# A minibinder for dihydroneopterin aldolase

Dihydroneopterin aldolase is an enzyme of folate biosynthesis. The target here comes from Alphaproteobacteria, and the binder is a helical protein of 68 residues.

Target sequence: MSPSSVHGVRHILVSDLEFAMQIGAYHHEKGRMQRVRINLDLTVPDTPVDDHRLASVLDYCALVDRIRGHAVQGHVHLVETLAERIAALCLEDERVLHARIRVEKLEAIEDAAAAGVEIERRRG

Starting binder: ELTEEERKEVDELFFEFALLASKSGGRDPEKYEIAQEYFEQFNAARKRPDYSVEEAREFIRRFKKSLQ

Predicted structure:
């Protein structure tokens, strides 16, 4: 293995993660949960993978657990706020160079499948 | 009246409940409705000054059973 052989990036994807949480700025949204959908696209260096070492890759299961844990700690008013918090969690792993985060409320608009925000954040 | 330690324990139990309710309510419509009903009940009940740790534990046991 050569350290100088890293020439590109790898994308770590979590698609259509759905769970319930307290979210929304309107009074009628308080005291109940709503379903949200999260999509993550994380850019990391395409470094060699060791099939016998989990630490050689980003543990997206652990990341999802942390995201859900943060989401259920209290009522979040804005999808933008949740998206920023998720991006910060993703960037805690130094391997993450860029994070694209989409957060959608699934019940916000009766005749729309979803409504929300997508943000991009870079390391640095 | 709950002591500071008992209040912390009820808050920890609520967090445990909230994680399970959140996961259960993601994709299964029936579990979502169950989780929503229990969420509203627990959140309202734990605001009572006399809500006990044992009441919170029993509530969580009932919720878990309702998901089976």
């Amino acid at each position: 293995m050569s350290p100088s052989s890293v020439h590109g990036v790898r994308h770590i994807l979590v698609s259509d993660l759905e769970f319930a949480m307290q979210i929304g700025a309107y009074h009628h949204e308080k005291g109940r949960m709503q379903r949200v959908r999260i999509n993550l696209d994380l850019t990391v260096p395409d470094t060699p993978v060791d099939d016998h070492r989990l630490a050689s890759v980003l543990d997206y299961c652990a990341l999802v657990d942390r995201i859900r844990g943060h989401a259920v700690q209290g009522h979040v008013h804005l999808v933008e706020t949740l998206a920023e918090r998720i991006a910060a969690l993703c960037l805690e792993d130094e391997r993450v160079l860029h994070a694209r985060i989409r957060v959608e409320k699934l019940e916000a608009i009766e005749d729309a499948a979803a409504a929300g925000v997508e943000i991009e954040r870079r390391r640095g | 009246e709950l002591t500071e330690e008992e209040r912390k324990e009820v808050d920890e139990l609520f967090f445990e409940f909230a994680l399970l309710a959140s996961k259960s309510g993601g994709r299964d419509p029936e579990k979502y409705e169950i989780a929503q009903e229990y969420f509203e009940q627990f959140n309202a009940a734990r605001k009572r000054p006399d809500y006990s740790v044992e009441e919170a534990r029993e509530f969580i046991r009932r919720f878990k059973k309702s998901l089976q």

The site on the target combines strand residues (Glu18, Phe19, Ala20, Arg35), a helical patch (Arg68, Gly69, Val72) and loop residues (Asp16, Gln22, Gly31, Arg32, Met33, Gln73, Glu107). The binder meets it with its first two helices and the loop between them.

All structures, and all judgments of whether binding rises, falls or holds, are computed rather than measured. Each trial makes substitutions in the parent, the best binder so far, and is compared with it.

## Trial 1

The variant carrying Ala21Leu and Phe39Met is predicted to bind far more weakly than the parent, and has no reliable bound structure. In the parent, Ala21 of the first helix and Phe39 of the second both touch the target's Met33, and Phe39 also covers the target's Gln22, Gly31 and Arg32. Leucine may crowd a space sized for a methyl group, or flexible methionine may replace the ring poorly.

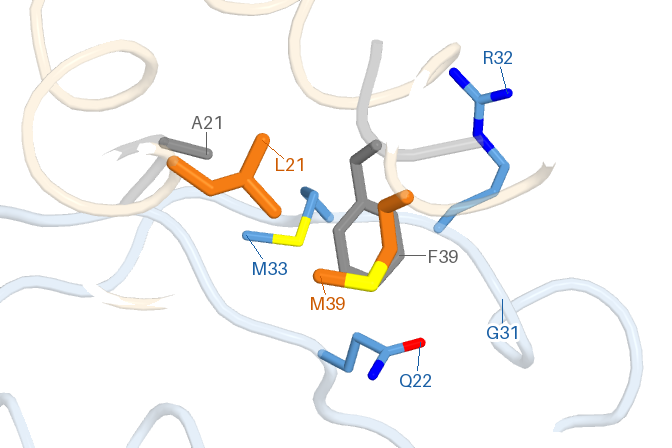
Phe39Met and Ala21Leu near the target's Gln22, Gly31, Arg32 and Met33, with old side chains gray, new ones orange and target residues blue. The close-ups each come from a single predicted structure, whose polar contacts are dashed; the discussion ignores those that don't recur across predictions.

## Trial 2

According to the model, Glu12Asp, Pro29Gly, Gln36Asn and Glu40Lys together likely diminish binding. Binder positions 12 and 29 make no lasting contact before or after. Asn36 keeps the glutamine's hydrogen bond to the backbone of the target's Met33 but loses touch with the target's Arg32, which Lys40 now meets. The binder's Arg27 also stops resting against the target's Glu18. Lysine beside arginine may be unfavorable, and glycine may loosen the second helix, but neither effect is isolated.

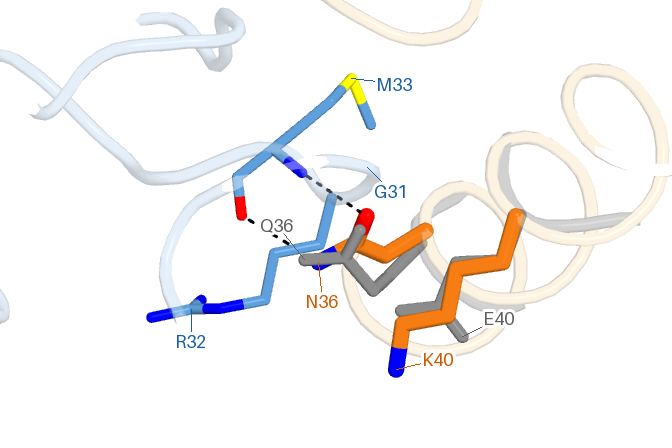
Gln36Asn and Glu40Lys beside the target's Gly31, Arg32 and Met33.

## Trial 3

The computed effect of Leu19Thr, Gly26Lys, Phe39Leu and Glu40Trp is a sharp reduction in binding, with no dependable placement on the target. The parent's Leu19 lies against the target's Arg68 and Val72, where threonine offers less nonpolar surface. Gly26, ending the first helix, skims the target's strands and may have no room for lysine. Position 39 shrinks while peripheral position 40 grows, so the cause remains open.

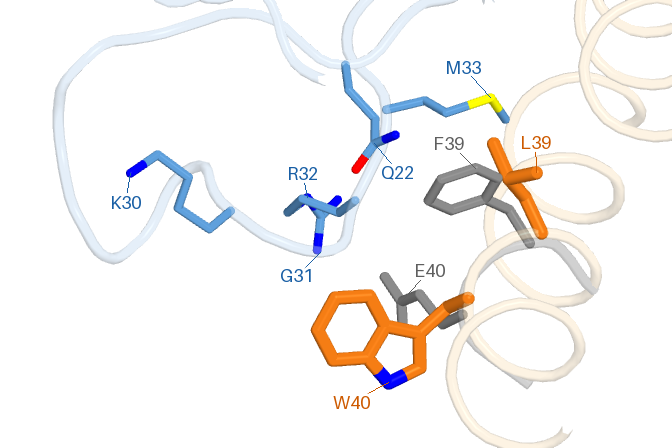
Phe39Leu and Glu40Trp, overlaid on the parent's pose, near the target's Gln22 and Lys30 through Met33.

## Trial 4

With Lys23Arg, Arg27Lys, Phe39Glu and Glu40Asp, the prediction is much weaker binding and no well-defined complex. Position 23 stays positive beside the target's Arg68. In the binder's loop, lysine replaces an arginine that hydrogen-bonds to the backbone of the target's Asp16. The most drastic change puts a carboxylate where Phe39 lay against the target's loop, and the cost of stripping water from that charge may contribute.

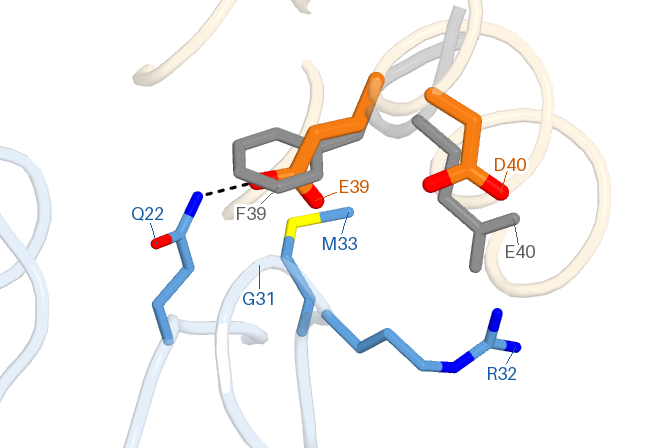
Phe39Glu and Glu40Asp with the target's Gln22, Gly31, Arg32 and Met33.

## Trial 5

Introducing Ser22Ile, Tyr32Asn, Gln36Tyr and Phe39Leu brings a steep decline in predicted binding, and the binder's position becomes uncertain. The parent's Ser22 sits close enough to the target's Ala20 for their backbones to hydrogen-bond, an approach that branched isoleucine could obstruct. The binder's Tyr32 and Gln36 both hydrogen-bond to the backbone of the target's Met33, so exchanging their sizes may also disturb the fit.

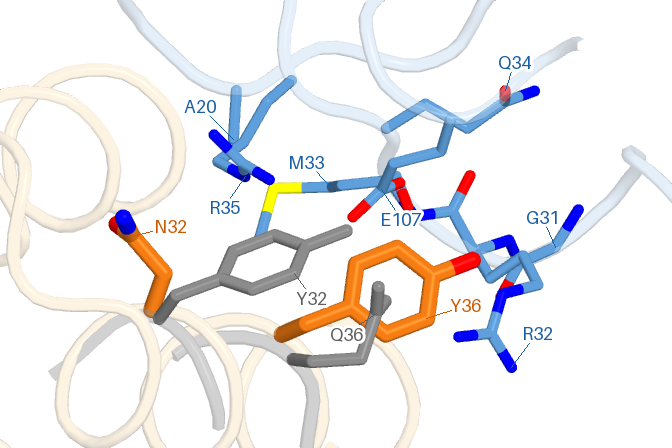
Tyr32Asn and Gln36Tyr, superimposed on the parent's pose, near the target's Ala20, Arg32, Met33, Arg35 and Glu107.

## Trial 6

For Ser22Gly and Arg27Ala, the model expects binding to hold roughly steady. Gly22 keeps the backbone-to-backbone bond with the target's Ala20, but gives up serine's additional bond there and its contact with the target's Arg68. Ala27 loses the bond to the target's Asp16 and only grazes the target's Glu18, while the binder's Lys23 gains contact with the target's Phe19. Both original side chains seem dispensable in this setting, and the starting design remains the parent.

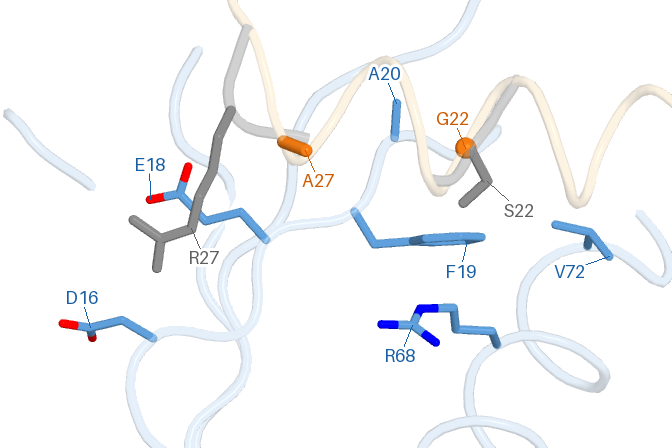
Ser22Gly and Arg27Ala with the target's Asp16, Glu18, Phe19, Ala20 and Arg68.

## Trial 7

The variant with Ala21Leu, Tyr32Glu, Gln36Met and Phe39Ala is predicted to bind far less well, without a credible docked arrangement. All these positions contact the target's Met33 in the parent. Alanine removes most of the surface at 39, methionine lacks the hydrogen-bonding amide at 36, and glutamate at 32 could repel the target's Glu107. Leucine at 21 again accompanies a large loss.

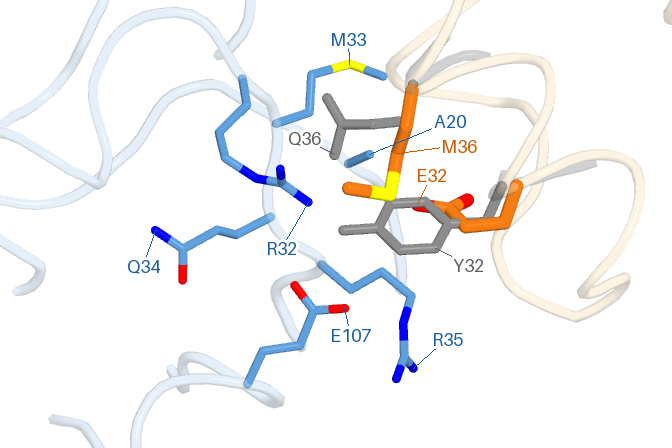
Tyr32Glu and Gln36Met, placed on the parent's pose, near the target's Arg32, Met33, Arg35 and Glu107.

## Trial 8

By the model's account, Ala18Arg, Ser22Pro, Gly26Ala and Glu40Leu likely weaken binding greatly, leaving no trustworthy complex. The parent's Ala18 touches the target's Val72, a nonpolar spot that may not suit a long, charged side chain. Proline at 22 removes the backbone NH and could distort the helix where it meets the target's Ala20. The substitutions at 26 and 40, both only marginally in contact, cannot be assessed separately.

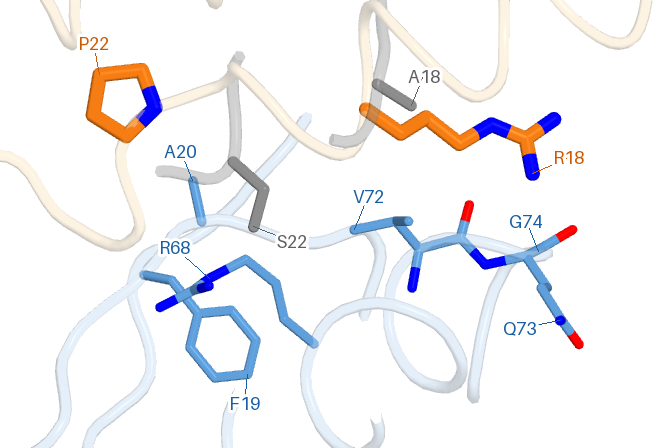
Ala18Arg and Ser22Pro, overlaid on the parent's pose, near the target's Phe19, Ala20, Arg68 and Val72.

## Trial 9

Together, Phe15Leu, Ala21Leu, Tyr32Leu and Ala35Lys severely reduce computed binding, and no convincing bound position emerges. The parent's Phe15 spreads over the target's Gly69, Val72 and Gln73, which leucine may cover less well, and position 32 also loses its ring. Meanwhile two alanines bordering the target's Met33 grow much larger. Crowding around that methionine is plausible, though unproven.

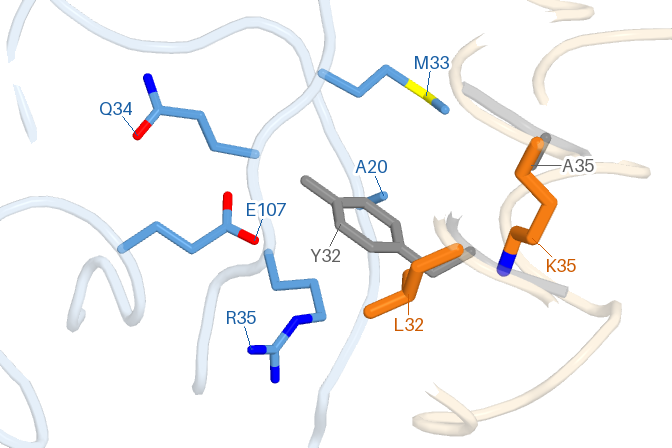
Tyr32Leu and Ala35Lys, superimposed on the parent's pose, near the target's Ala20, Met33, Arg35 and Glu107.

## Trial 10

For Ala18Asn, Ser24Ala, Gln36Asn and Phe39Leu, the predicted result is enhanced binding. Asn18 retains contact with the target's Val72 and also reaches the target's Met33. Leu39 leaves that methionine but still covers the target's Gln22, Gly31 and Arg32, and Asn36 preserves the glutamine's contacts, including its hydrogen bond. Ala24 has no lasting contact, though alanine generally favors helices. Elsewhere, the binder's Arg27 gains a salt bridge to the target's Glu18, and the binder's Tyr32 now touches the target's Gln34.

No single substitution can take the credit, but Asn36 and Leu39, both seen in earlier losses, are evidently acceptable here. This variant becomes the parent.

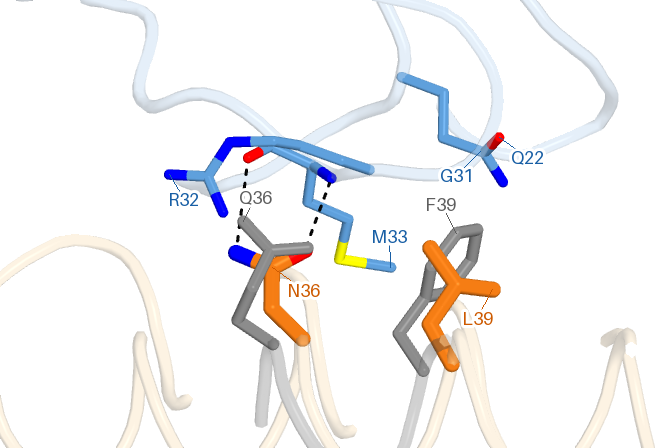
Phe39Leu and Gln36Asn against the target's Gln22, Gly31, Arg32 and Met33.

## Trial 11

Introducing Ala21Ile and Arg27Tyr gives a large drop in predicted binding and no reliable docking. Tyrosine cannot form the salt bridge to the target's Glu18. Yet alanine was tolerated at 27 in the starting design, so added bulk, there or at 21 beside the target's Met33, may matter more than the lost charge.

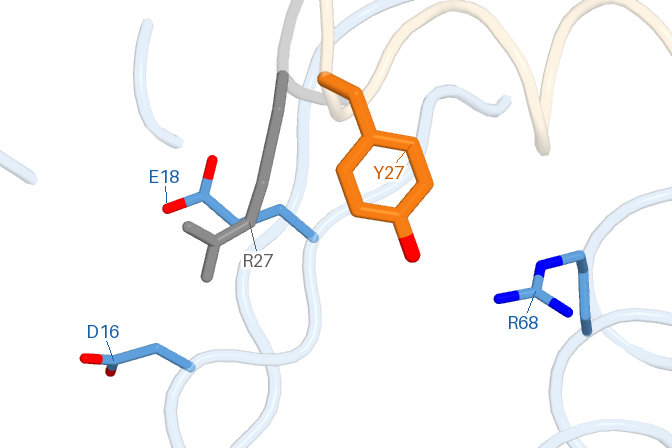
Arg27Tyr near the target's Asp16, Glu18 and Arg68.

## Trial 12

For Phe15Thr, Asn18Ile, Lys23Gln and Tyr32Asn, the model expects binding to fall. Thr15 no longer engages the target's helix. Asn32 keeps a bond to the backbone of the target's Met33 but loses tyrosine's other contacts. Ile18 touches the same residues as asparagine, and Gln23 stays against the target's Arg68 without the like charge.

The binder's Gly26 and Pro29 gain contacts with the target's Arg35, but its Leu19 and Ser22 leave the target's Arg68, and the Arg27 salt bridge disappears. The lost nonpolar coverage probably outweighs the gains.

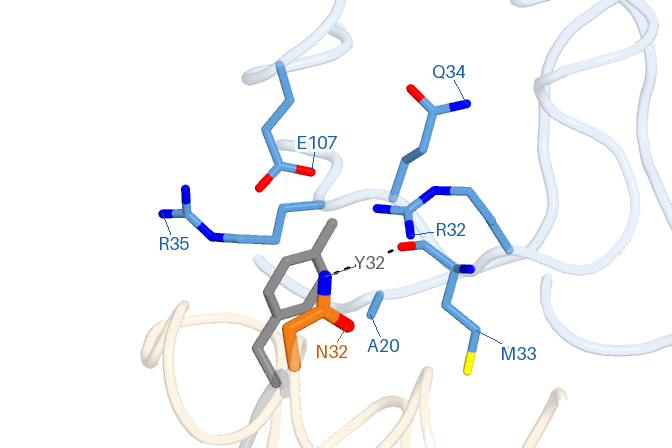
Tyr32Asn with the target's Ala20, Met33, Gln34, Arg35 and Glu107.

## Trial 13

The Arg27Lys and Asn36Ile variant is predicted to bind much more weakly than the parent, with its placement unresolved. Lysine keeps the charge facing the target's Glu18 but lacks arginine's reach and broad hydrogen-bonding group. Isoleucine has no side-chain group that can bond to the backbone of the target's Met33. Since position 27 has tolerated alanine, losing the amide at 36 is a reasonable suspect, though it is not tested alone.

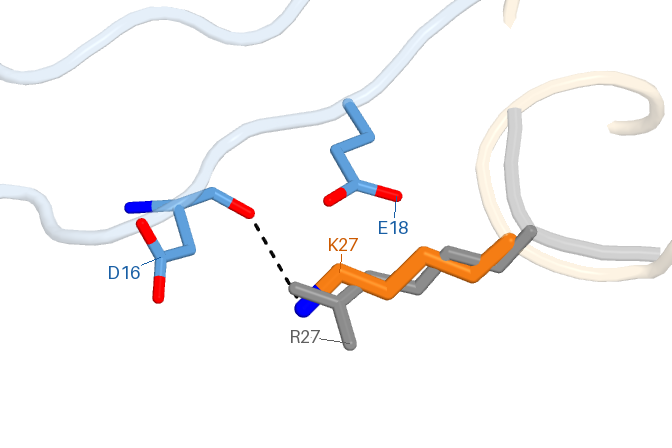
Arg27Lys near the target's Asp16 and Glu18.

## Trial 14

The model indicates that Phe15Tyr and Tyr32Leu likely enhance binding. Tyr15 keeps the ring's contacts with the target's Gly69, Val72 and Gln73 and adds a hydrogen bond to the Gly69 backbone. The binder's Asn18 also gains a bond to the backbone of the target's Val72. Leu32 gives up tyrosine's hydrogen bonds to the target's Met33 and Glu107, instead nestling against the target's Met33 and Arg35.

Better anchoring on the target's helix, a better nonpolar fit at 32, or both could explain the gain. The pair is carried forward in the new parent.

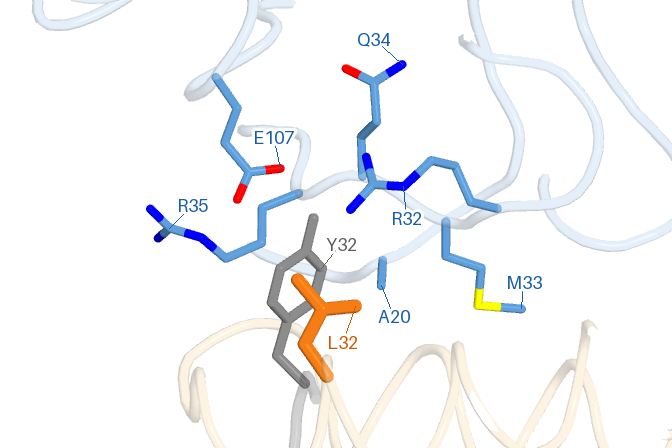
Tyr32Leu among the target's Ala20, Met33, Gln34, Arg35 and Glu107.

## Trial 15

The modelled effect of Tyr15Asp, Leu19Tyr, Ala21Val and Leu32Pro is a major loss of binding, with no dependable complex. Aspartate removes the ring from the target's helical patch, while tyrosine enlarges the side chain against the target's Arg68 and Val72. Valine adds branching beside the target's Met33, and proline may distort the binder's second helix. Any of these could contribute.

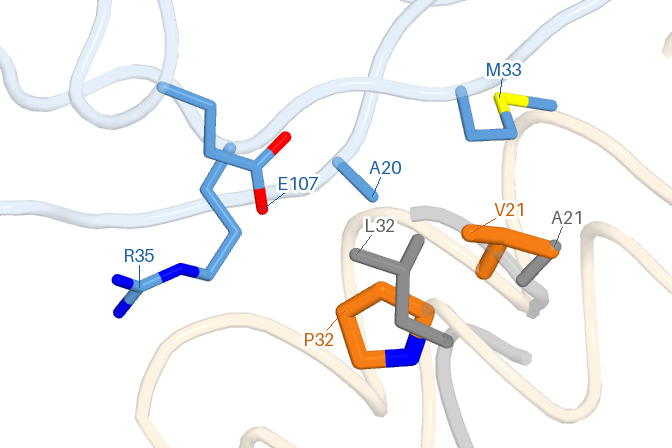
Leu32Pro and Ala21Val near the target's Ala20, Met33, Arg35 and Glu107.

## Trial 16

For Asp28Asn and Phe59Ile, the prediction is little change in binding. Position 28 lies in the binder's loop and 59 in its third helix, and neither has a lasting target contact before or after, which fits the result. The parent is retained.

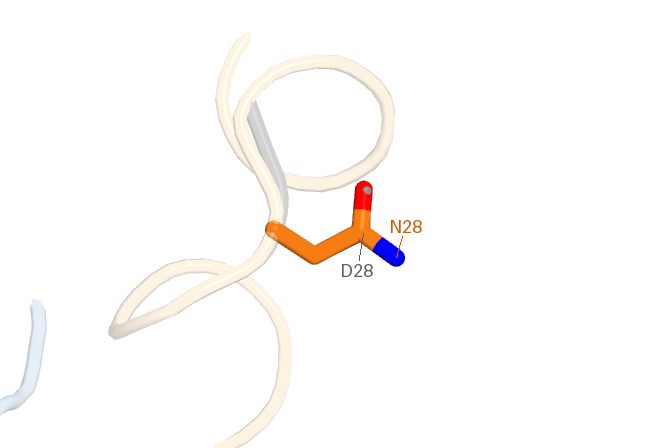
Asp28Asn, with no target residue close enough to show.

## Trial 17

Introducing Tyr51Ala and Ile60Val produces no appreciable shift in predicted binding. These loop and third-helix positions stay out of the interface. The binder's Asn18 loses its hydrogen bond to the target's Val72, suggesting that this bond is not decisive. The parent again stands.

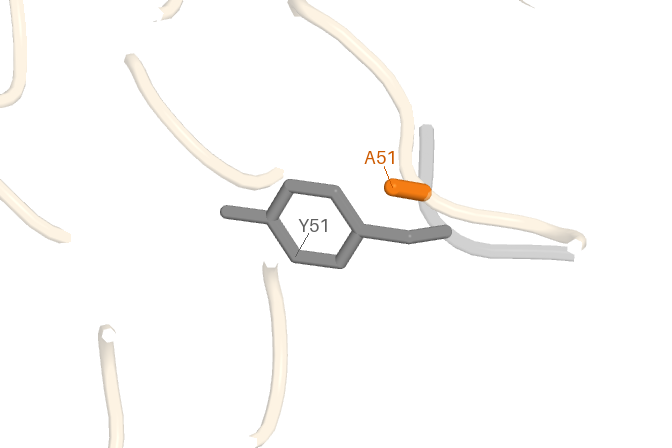
Tyr51Ala, with no target residue near enough to appear.

## What the target asks of a binder

The best design is that of trial 14, carrying Phe15Tyr, Ala18Asn, Ser24Ala, Tyr32Leu, Gln36Asn and Phe39Leu. It is predicted to bind better than the starting design, and its interface is modelled with confidence.

Final binder: ELTEEERKEVDELFYEFNLLASKAGGRDPEKLEIANEYLEQFNAARKRPDYSVEEAREFIRRFKKSLQ

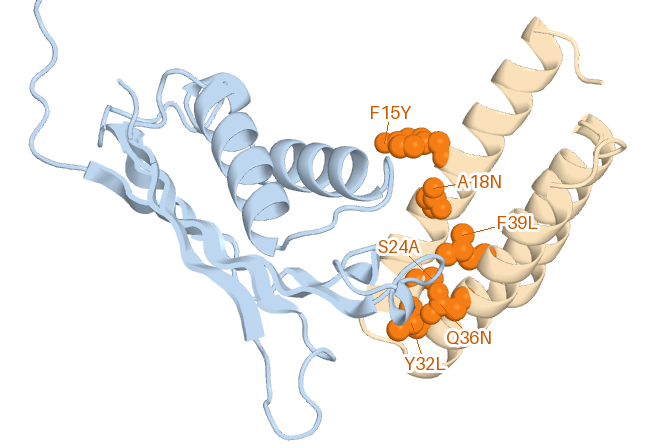
The final complex, with the target pale blue, the binder pale orange and side chains that differ from the start as orange spheres.

On the binder's first helix, the predictions favor an aromatic ring at 15, with tyrosine able to bond to the backbone of the target's Gly69. Asn18 and Leu19 complete the cover over the target's Val72. Positions 21, 22 and 26 appear best kept small: alanine beside the target's Met33, serine or glycine against the target's Ala20, and glycine over the strands. In the binder's loop, Arg27 complements the target's Glu18, although it may be dispensable.

On the second helix, the predictions favor leucines at 32 and 39, flanking an amide at 36 that bonds to the backbone of the target's Met33. The tested third-helix positions matter little.

The predictions disfavor extra bulk at 21, 22 or 26, proline at helical contact positions, acidic residues at 15, 32 or 39, and loss of the amide at 36. Because every trial combines substitutions, these preferences are inferences from recurring patterns and modelled contacts.